The target is peptide-methionine (R)-S-oxide reductase.

Target sequence: MVEKIEKSEEEWKQILSRDEFLVLRKKGTEPAFTGKYYDLKEKGTYLCAACGQELFSSEDKYDSGTGWPSFTKPISEDRVIRKVDNSYFMQRTEVLCSRCGSHLGHVFDDGPKPTGERFCMNSISLDFKKEE

Starting nanobody, numbered sequentially along its chain: QVQLVESGGGLVQPGGSLRLSCAASGFTVEDYDMAWFRQAPGKEREGVSWLSALFGRATYVDSVKDRFTISRHNANNTVYLQMNMLKPEDTAIYYCAAYDYRLGPPRSHDEYYWGQGTQVTVSS

In silico complex, binder last:
Amino acid sequence: MVEKIEKSEEEWKQILSRDEFLVLRKKGTEPAFTGKYYDLKEKGTYLCAACGQELFSSEDKYDSGTGWPSFTKPISEDRVIRKVDNSYFMQRTEVLCSRCGSHLGHVFDDGPKPTGERFCMNSISLDFKKEE
Amino acid sequence: QVQLVESGGGLVQPGGSLRLSCAASGFTVEDYDMAWFRQAPGKEREGVSWLSALFGRATYVDSVKDRFTISRHNANNTVYLQMNMLKPEDTAIYYCAAYDYRLGPPRSHDEYYWGQGTQVTVSS
């Protein structure tokens, strides 16, 4: 069971950098090829930048060619929440951190086998913990 | 109806300068991620510069950093690419692109709005 964290948006604003707040709390998306992690190949674990929950493993990361860090699955399905998003006259599936509710990115059905899914994440929503 | 119209390309000697313009209609350039891409003969289209609507700042590929400057002028709804110290390697068709970042990342470049492109040729 994932223990939830609840903070006011003002509390998050004081803790997060401006860019982090805009992405994690206000659902921003960083431009392609501008983030820290789209081409990172080191082994390790990707954490929620807001709350530190482990979300993705480098073992599930692949080069999608899109300019965003991309994963075939989370470490466990209980680490993320999938939310259908009909904003802006398009249907997309938003991916949230299950612990703090922060916006991470979107999941698409154009990923590689066997999952067929591409978790397209913002680098700004993630921290990287290098494997020792 | 979204339209992007590039202009300002041409023939220039090495070391010269050009300013490309991208006039936009159907949306406000301040609200969209704006970018310049280029495609050299026999090569894939590549990104050159981005202007993030969300962060309000520019990013460049290393090969043009310190030589190219992307900017926008909101009053005339136009994005510019100032290209200085041009090299033969910069020869390409340059495309303006726009994307509503609020939609989340695109599945492919087909979801971008594209201009028709403007030719830049750098030769003696």

All structures and binding outcomes here are a model's predictions, not measurements.

## Round 1: positions 102 and 104

What happens with R102T and G104L in the binder's CDR3, where Arg102 rests against the target's Tyr88 and Gly104 grazes its Thr29 and His106?

The pair is expected to hurt, and the model cannot place the binder reliably. Leucine may crowd a tight turn, but the two effects cannot be separated.

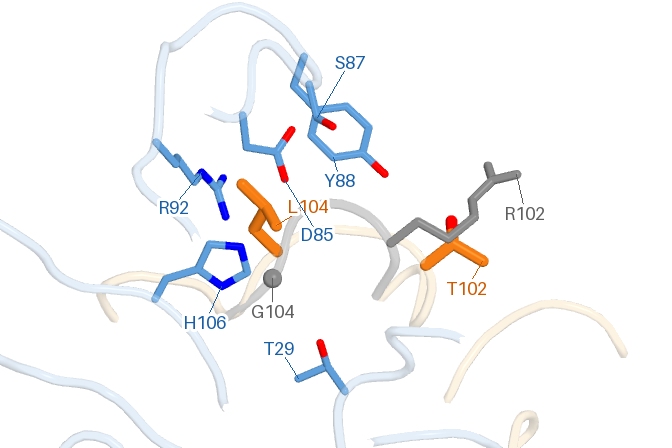
G104L and R102T near the target's Thr29, Tyr88 and His106, with old side chains gray, new ones orange and target residues blue. Only one of the repeated predictions is pictured each time, with dashes for its possible hydrogen bonds; a bond that most other predictions lack is treated as absent in the text.

## Round 2: position 59

What does T59V do in CDR2, where the binder's Thr59 lies against the target's Thr34?

Predicted affinity rises, making this the running best. Valine keeps the contact, although CDR3 loses packing on the target's Tyr88 and Met90. Swapping a hydroxyl for a methyl probably suits a spot that relies on nonpolar contact.

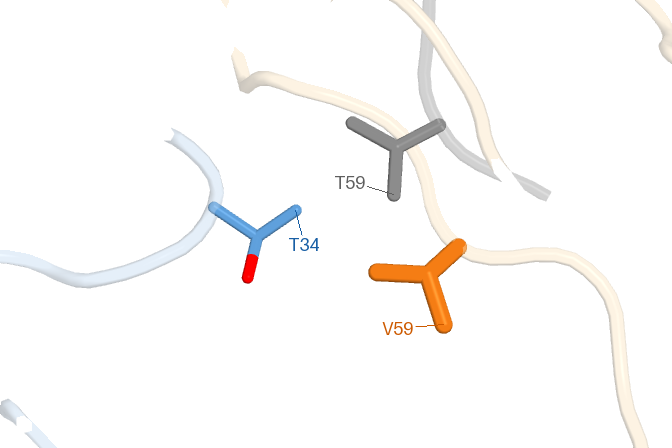
T59V beside the target's Thr34.

## Round 3: positions 50, 57 and 105

How do W50N, R57Y and P105W fare together? Trp50 covers the target's Pro31 through Thr34, and Arg57 pairs with its Asp19 while lying near its like-charged Arg18. Pro105 touches the target's Thr29 and His106, with a backbone hydrogen bond to its Arg92.

Predicted affinity falls sharply, and no dependable pose emerges. Losing the broad ring at 50 or adding one at 105 could be responsible.

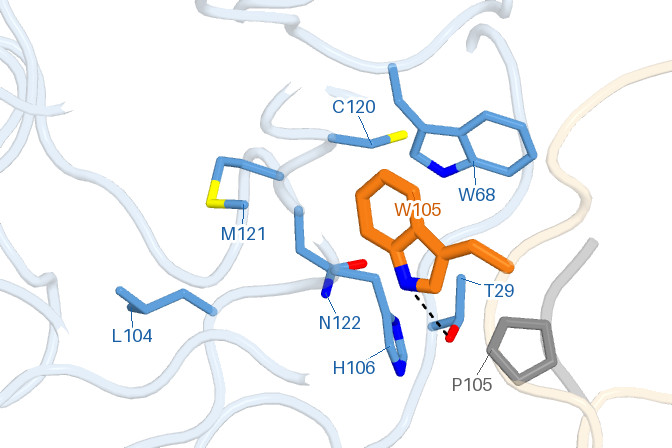
P105W among the target's Thr29, Trp68, His106 and Cys120.

## Round 4: positions 102 and 107

What comes of R102Y with R107P? Arg102 now only brushes the target's Tyr88, while Arg107 lies on its Phe108 and makes a backbone hydrogen bond to its Arg118.

These mutations are expected to hurt. Yet Pro107 keeps both contacts, Tyr102 grazes the target's Lys26 and Tyr88, and the binder's Tyr101 gains a hydrogen bond to the target's Thr29. The contacts do not explain the decline.

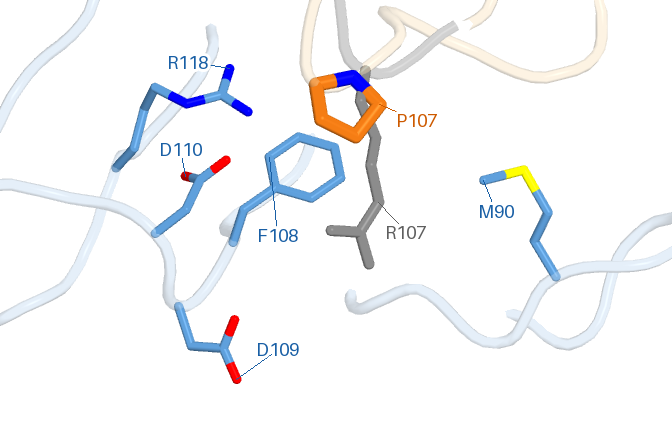
R107P near the target's Phe108, Asp109 and Arg118.

## Round 5: positions 54, 103 and 106

What follows from L54F, L103I and P106I? Leu54 sits against the target's Leu22, Gly28 and Thr29, Leu103 skims its Tyr88 and Arg92, and Pro106 rests on its Trp68.

Predicted affinity falls steeply, leaving the binder's placement uncertain. All three positions stay hydrophobic, so shape or loop stiffness may be the problem.

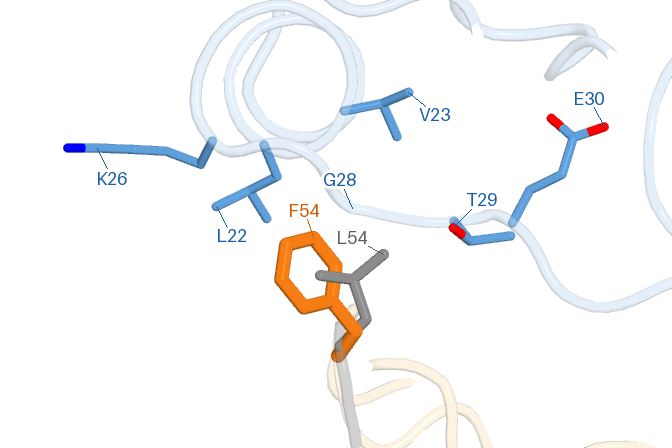
L54F near the target's Leu22, Gly28 and Thr29.

## Round 6: positions 102 and 107

How does the binder respond to R102S and R107Q, which replace the arginine near the target's Tyr88 and the one on its Phe108?

This is expected to hurt badly, and the model settles on no trustworthy pose. Losing positive charge near the target's Asp109 and Asp110 may contribute, though neither mutation is isolated.

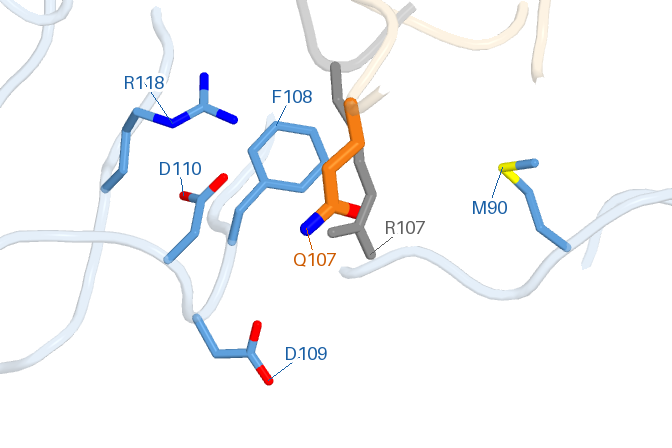
R107Q near the target's Phe108, Asp109 and Asp110.

## Round 7: position 107

What does R107F do alone, replacing the residue that contacts the target's Phe108 and Arg118?

Predicted affinity falls. The new ring meets the target's Met90 and Phe108, but the backbone bond to its Arg118 disappears. An uncharged ring is probably a poor match for the acidic residues nearby.

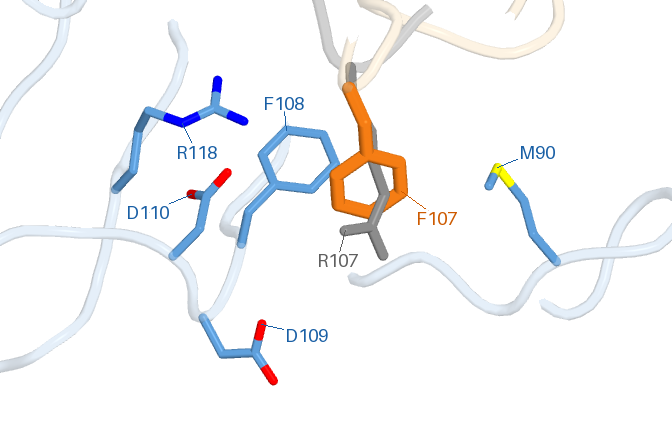
R107F near the target's Met90, Phe108 and Arg118.

## Round 8: position 105

What is the effect of P105M, where proline touches the target's Thr29 and His106 and bonds through its backbone to the target's Arg92?

It is expected to help and joins T59V in the running best. Methionine keeps both packing partners and reaches the target's Trp68 and Cys120. The Arg92 bond drops out here, as does the binder's Trp50 packing on the target's Phe33 and Thr34. A long, flexible side chain likely fills this pocket better.

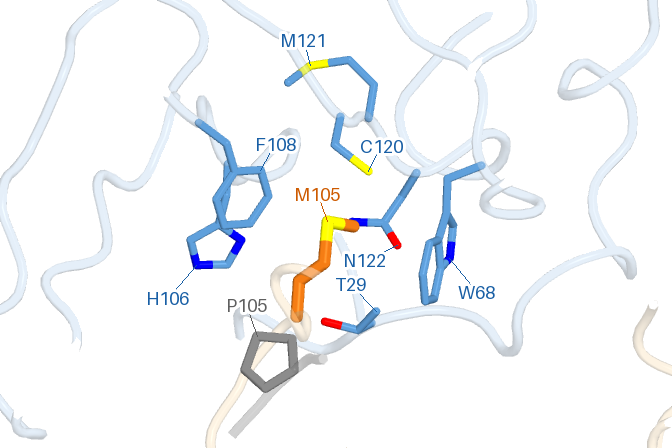
P105M among the target's Thr29, Trp68, His106 and Cys120.

## Round 9: positions 54 and 106

How do L54F and P106I fare without a change at 103? Leu54 contacts the target's Leu22 and Gly28, and Pro106 its Trp68.

Predicted affinity falls a long way. Both replacements keep their partners, and the binder's Met105 gains the target's Met121 and Asn122. However, the binder's Trp50 leaves the target's Ala32, and its His109 loses a hydrogen bond to the target's Thr66. Either mutation may shift the loops.

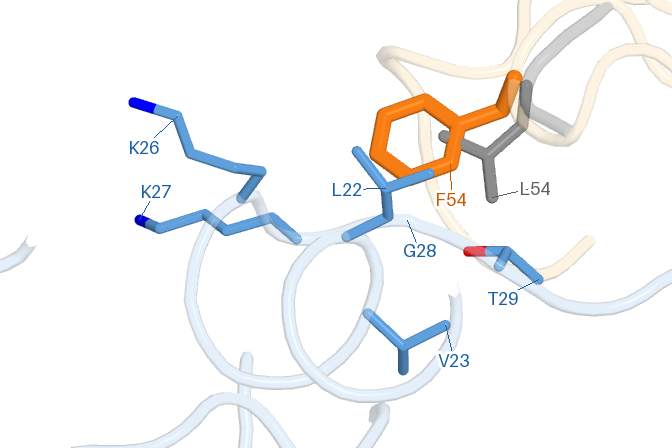
L54F beside the target's Leu22 and Gly28.

## Round 10: positions 109 and 110

What do H109R and D110P bring? The binder's His109 lies against the target's Thr66 and Trp68, hydrogen bonding to the Thr66 backbone, while the binder's Asp110 has no lasting partner.

Predicted affinity rises, and both mutations enter the running best. Pro110 takes over the packing on the target's Thr66 and Trp68, and Arg109 meets its Gly65. Binder contacts along the target's Pro31 through Thr34 also rearrange. Proline may stiffen the loop while adding nonpolar surface, but the credit belongs to the pair.

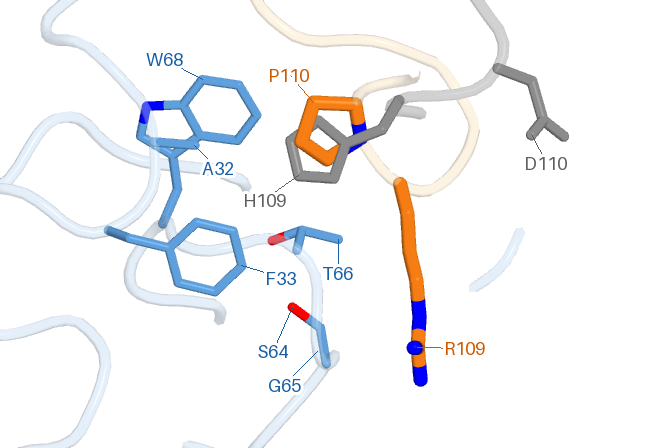
H109R and D110P near the target's Gly65, Thr66 and Trp68.

## Round 11: position 107

What happens with R107I, given that Arg107 now forms a salt bridge with the target's Asp109 alongside its contacts with the target's Phe108 and Arg118?

The mutation is expected to hurt. Isoleucine keeps the packing and the backbone bond but cannot form the salt bridge. As with phenylalanine, hydrophobic contact alone seems insufficient.

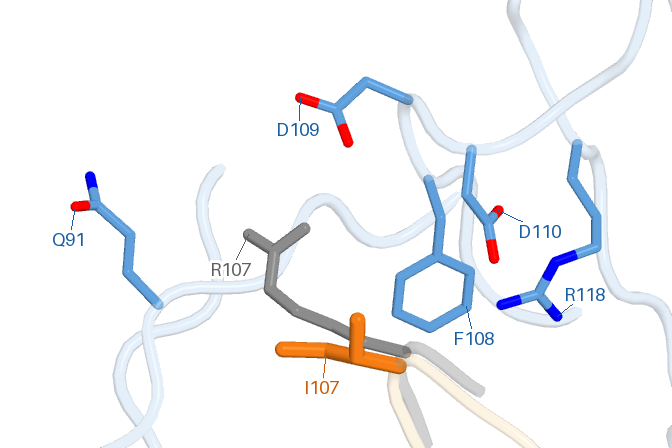
R107I near the target's Phe108, Asp109 and Arg118.

## Round 12: position 107

And what of R107K, at that same arginine beside the target's Phe108, Asp109 and Arg118?

Predicted affinity is essentially unchanged, and the running best keeps arginine. Lysine retains the same contacts as isoleucine and also lacks the salt bridge. A long, positively charged side chain may therefore matter more than that particular pairing.

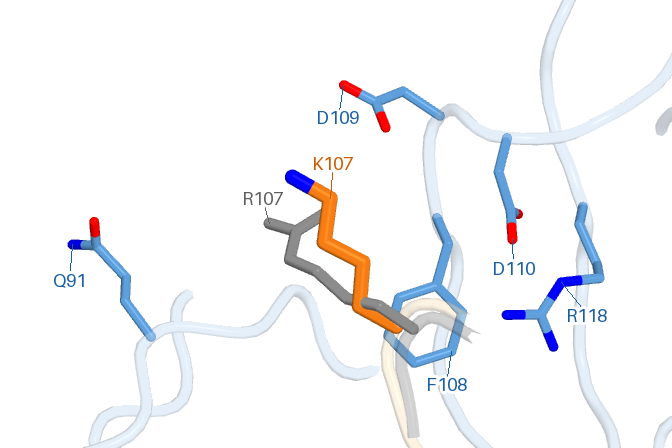
R107K near the target's Phe108, Asp109 and Arg118.

## Round 13: position 105

What does the reversal M105P do? Met105 now contacts the target's Thr29, Trp68, Gly105, Phe108, Cys120, Met121 and Asn122, and its backbone bonds to the target's Arg92.

Predicted affinity falls sharply. Proline loses the target's Gly105, Met121, Asn122 and Arg92, and the binder's Tyr101 lets go of the target's Thr29. This agrees with round 8 and suggests that methionine's reach anchors the loop.

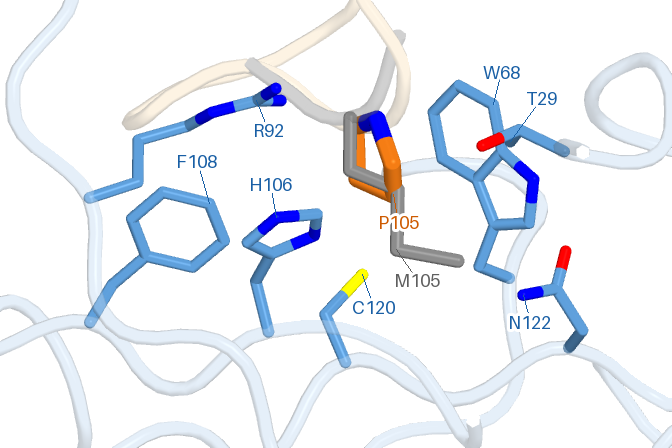
M105P among the target's Thr29, Trp68, Phe108 and Cys120.

## Round 14: positions 52, 105 and 108

What results from S52W, M105F and S108D? Ser52 touches the target's Pro31, Met105 fills the pocket by its Trp68, and Ser108 grazes its Thr66, Asp110 and Arg118.

The combination is expected to hurt greatly. Both rings make extensive contacts, but the binder's Leu54, Phe55 and Tyr101 lose contacts with the target's Gly28, Glu30 and Thr29, respectively. The new Asp108 also sits near the target's Asp110. Crowding and charge repulsion are both plausible causes.

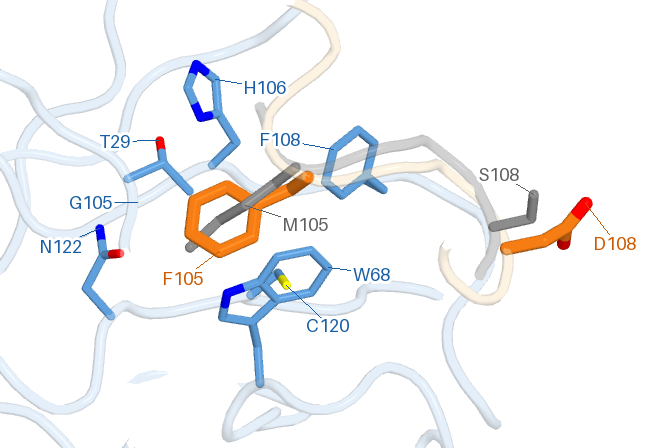
M105F and S108D near the target's Thr29, Trp68 and Phe108.

## Round 15: positions 57, 102 and 108

How do R57N, R102A and S108N fare? Arg57 forms a salt bridge with the target's Asp19, Arg102 brushes its Tyr88, and Ser108 lightly touches its Thr66, Asp110 and Arg118.

Together they are expected to help, and all are kept. Asn57 has no stable partner, and Ala102 only grazes the target's Met90. Asn108 makes backbone hydrogen bonds with the target's Asp110 and Arg118, while the binder's Arg107 gives up its own bond to Arg118. The new bonds may outweigh the losses, though no mutation is tested alone.

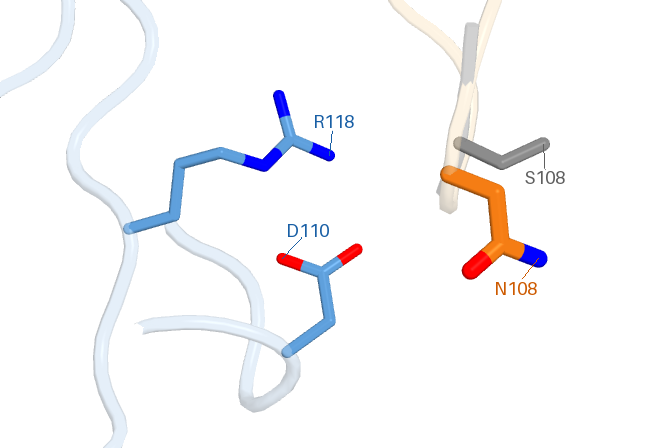
S108N beside the target's Asp110 and Arg118.

## What this target wants

The best design overall carries R57N, T59V, R102A, P105M, S108N, H109R and D110P. Its interface is confidently modelled, and its predicted affinity is far above the starting nanobody's.

Final sequence: QVQLVESGGGLVQPGGSLRLSCAASGFTVEDYDMAWFRQAPGKEREGVSWLSALFGNAVYVDSVKDRFTISRHNANNTVYLQMNMLKPEDTAIYYCAAYDYALGMPRNRPEYYWGQGTQVTVSS

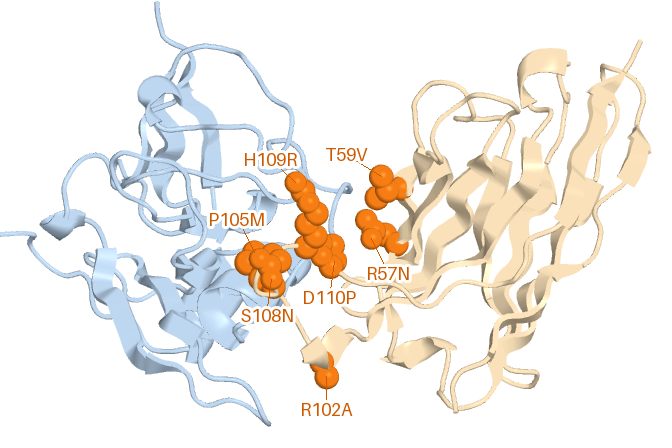
The final complex, with the target pale blue, the binder pale orange and side chains that differ from the start as orange spheres.

The predictions favor a flexible, hydrophobic methionine at binder position 105, reaching between the target's Thr29, Trp68 and Cys120. They also favor arginine or lysine at 107, near the target's Phe108 and Asp109, and valine at 59, against its Thr34. With support only from combined mutations, they favor a neutral, polar Asn108 followed by Arg109 and Pro110.

The binder's Trp50, Leu54, Phe55, Tyr101 and Pro106 supply much of the remaining packing, while the arginines at 57 and 102 appear dispensable. The predictions argue against proline at 105 and hydrophobic replacements at 107. Less certainly, they disfavor large rings at 52, 54 or 105, isoleucine at 106 and negative charge at 108.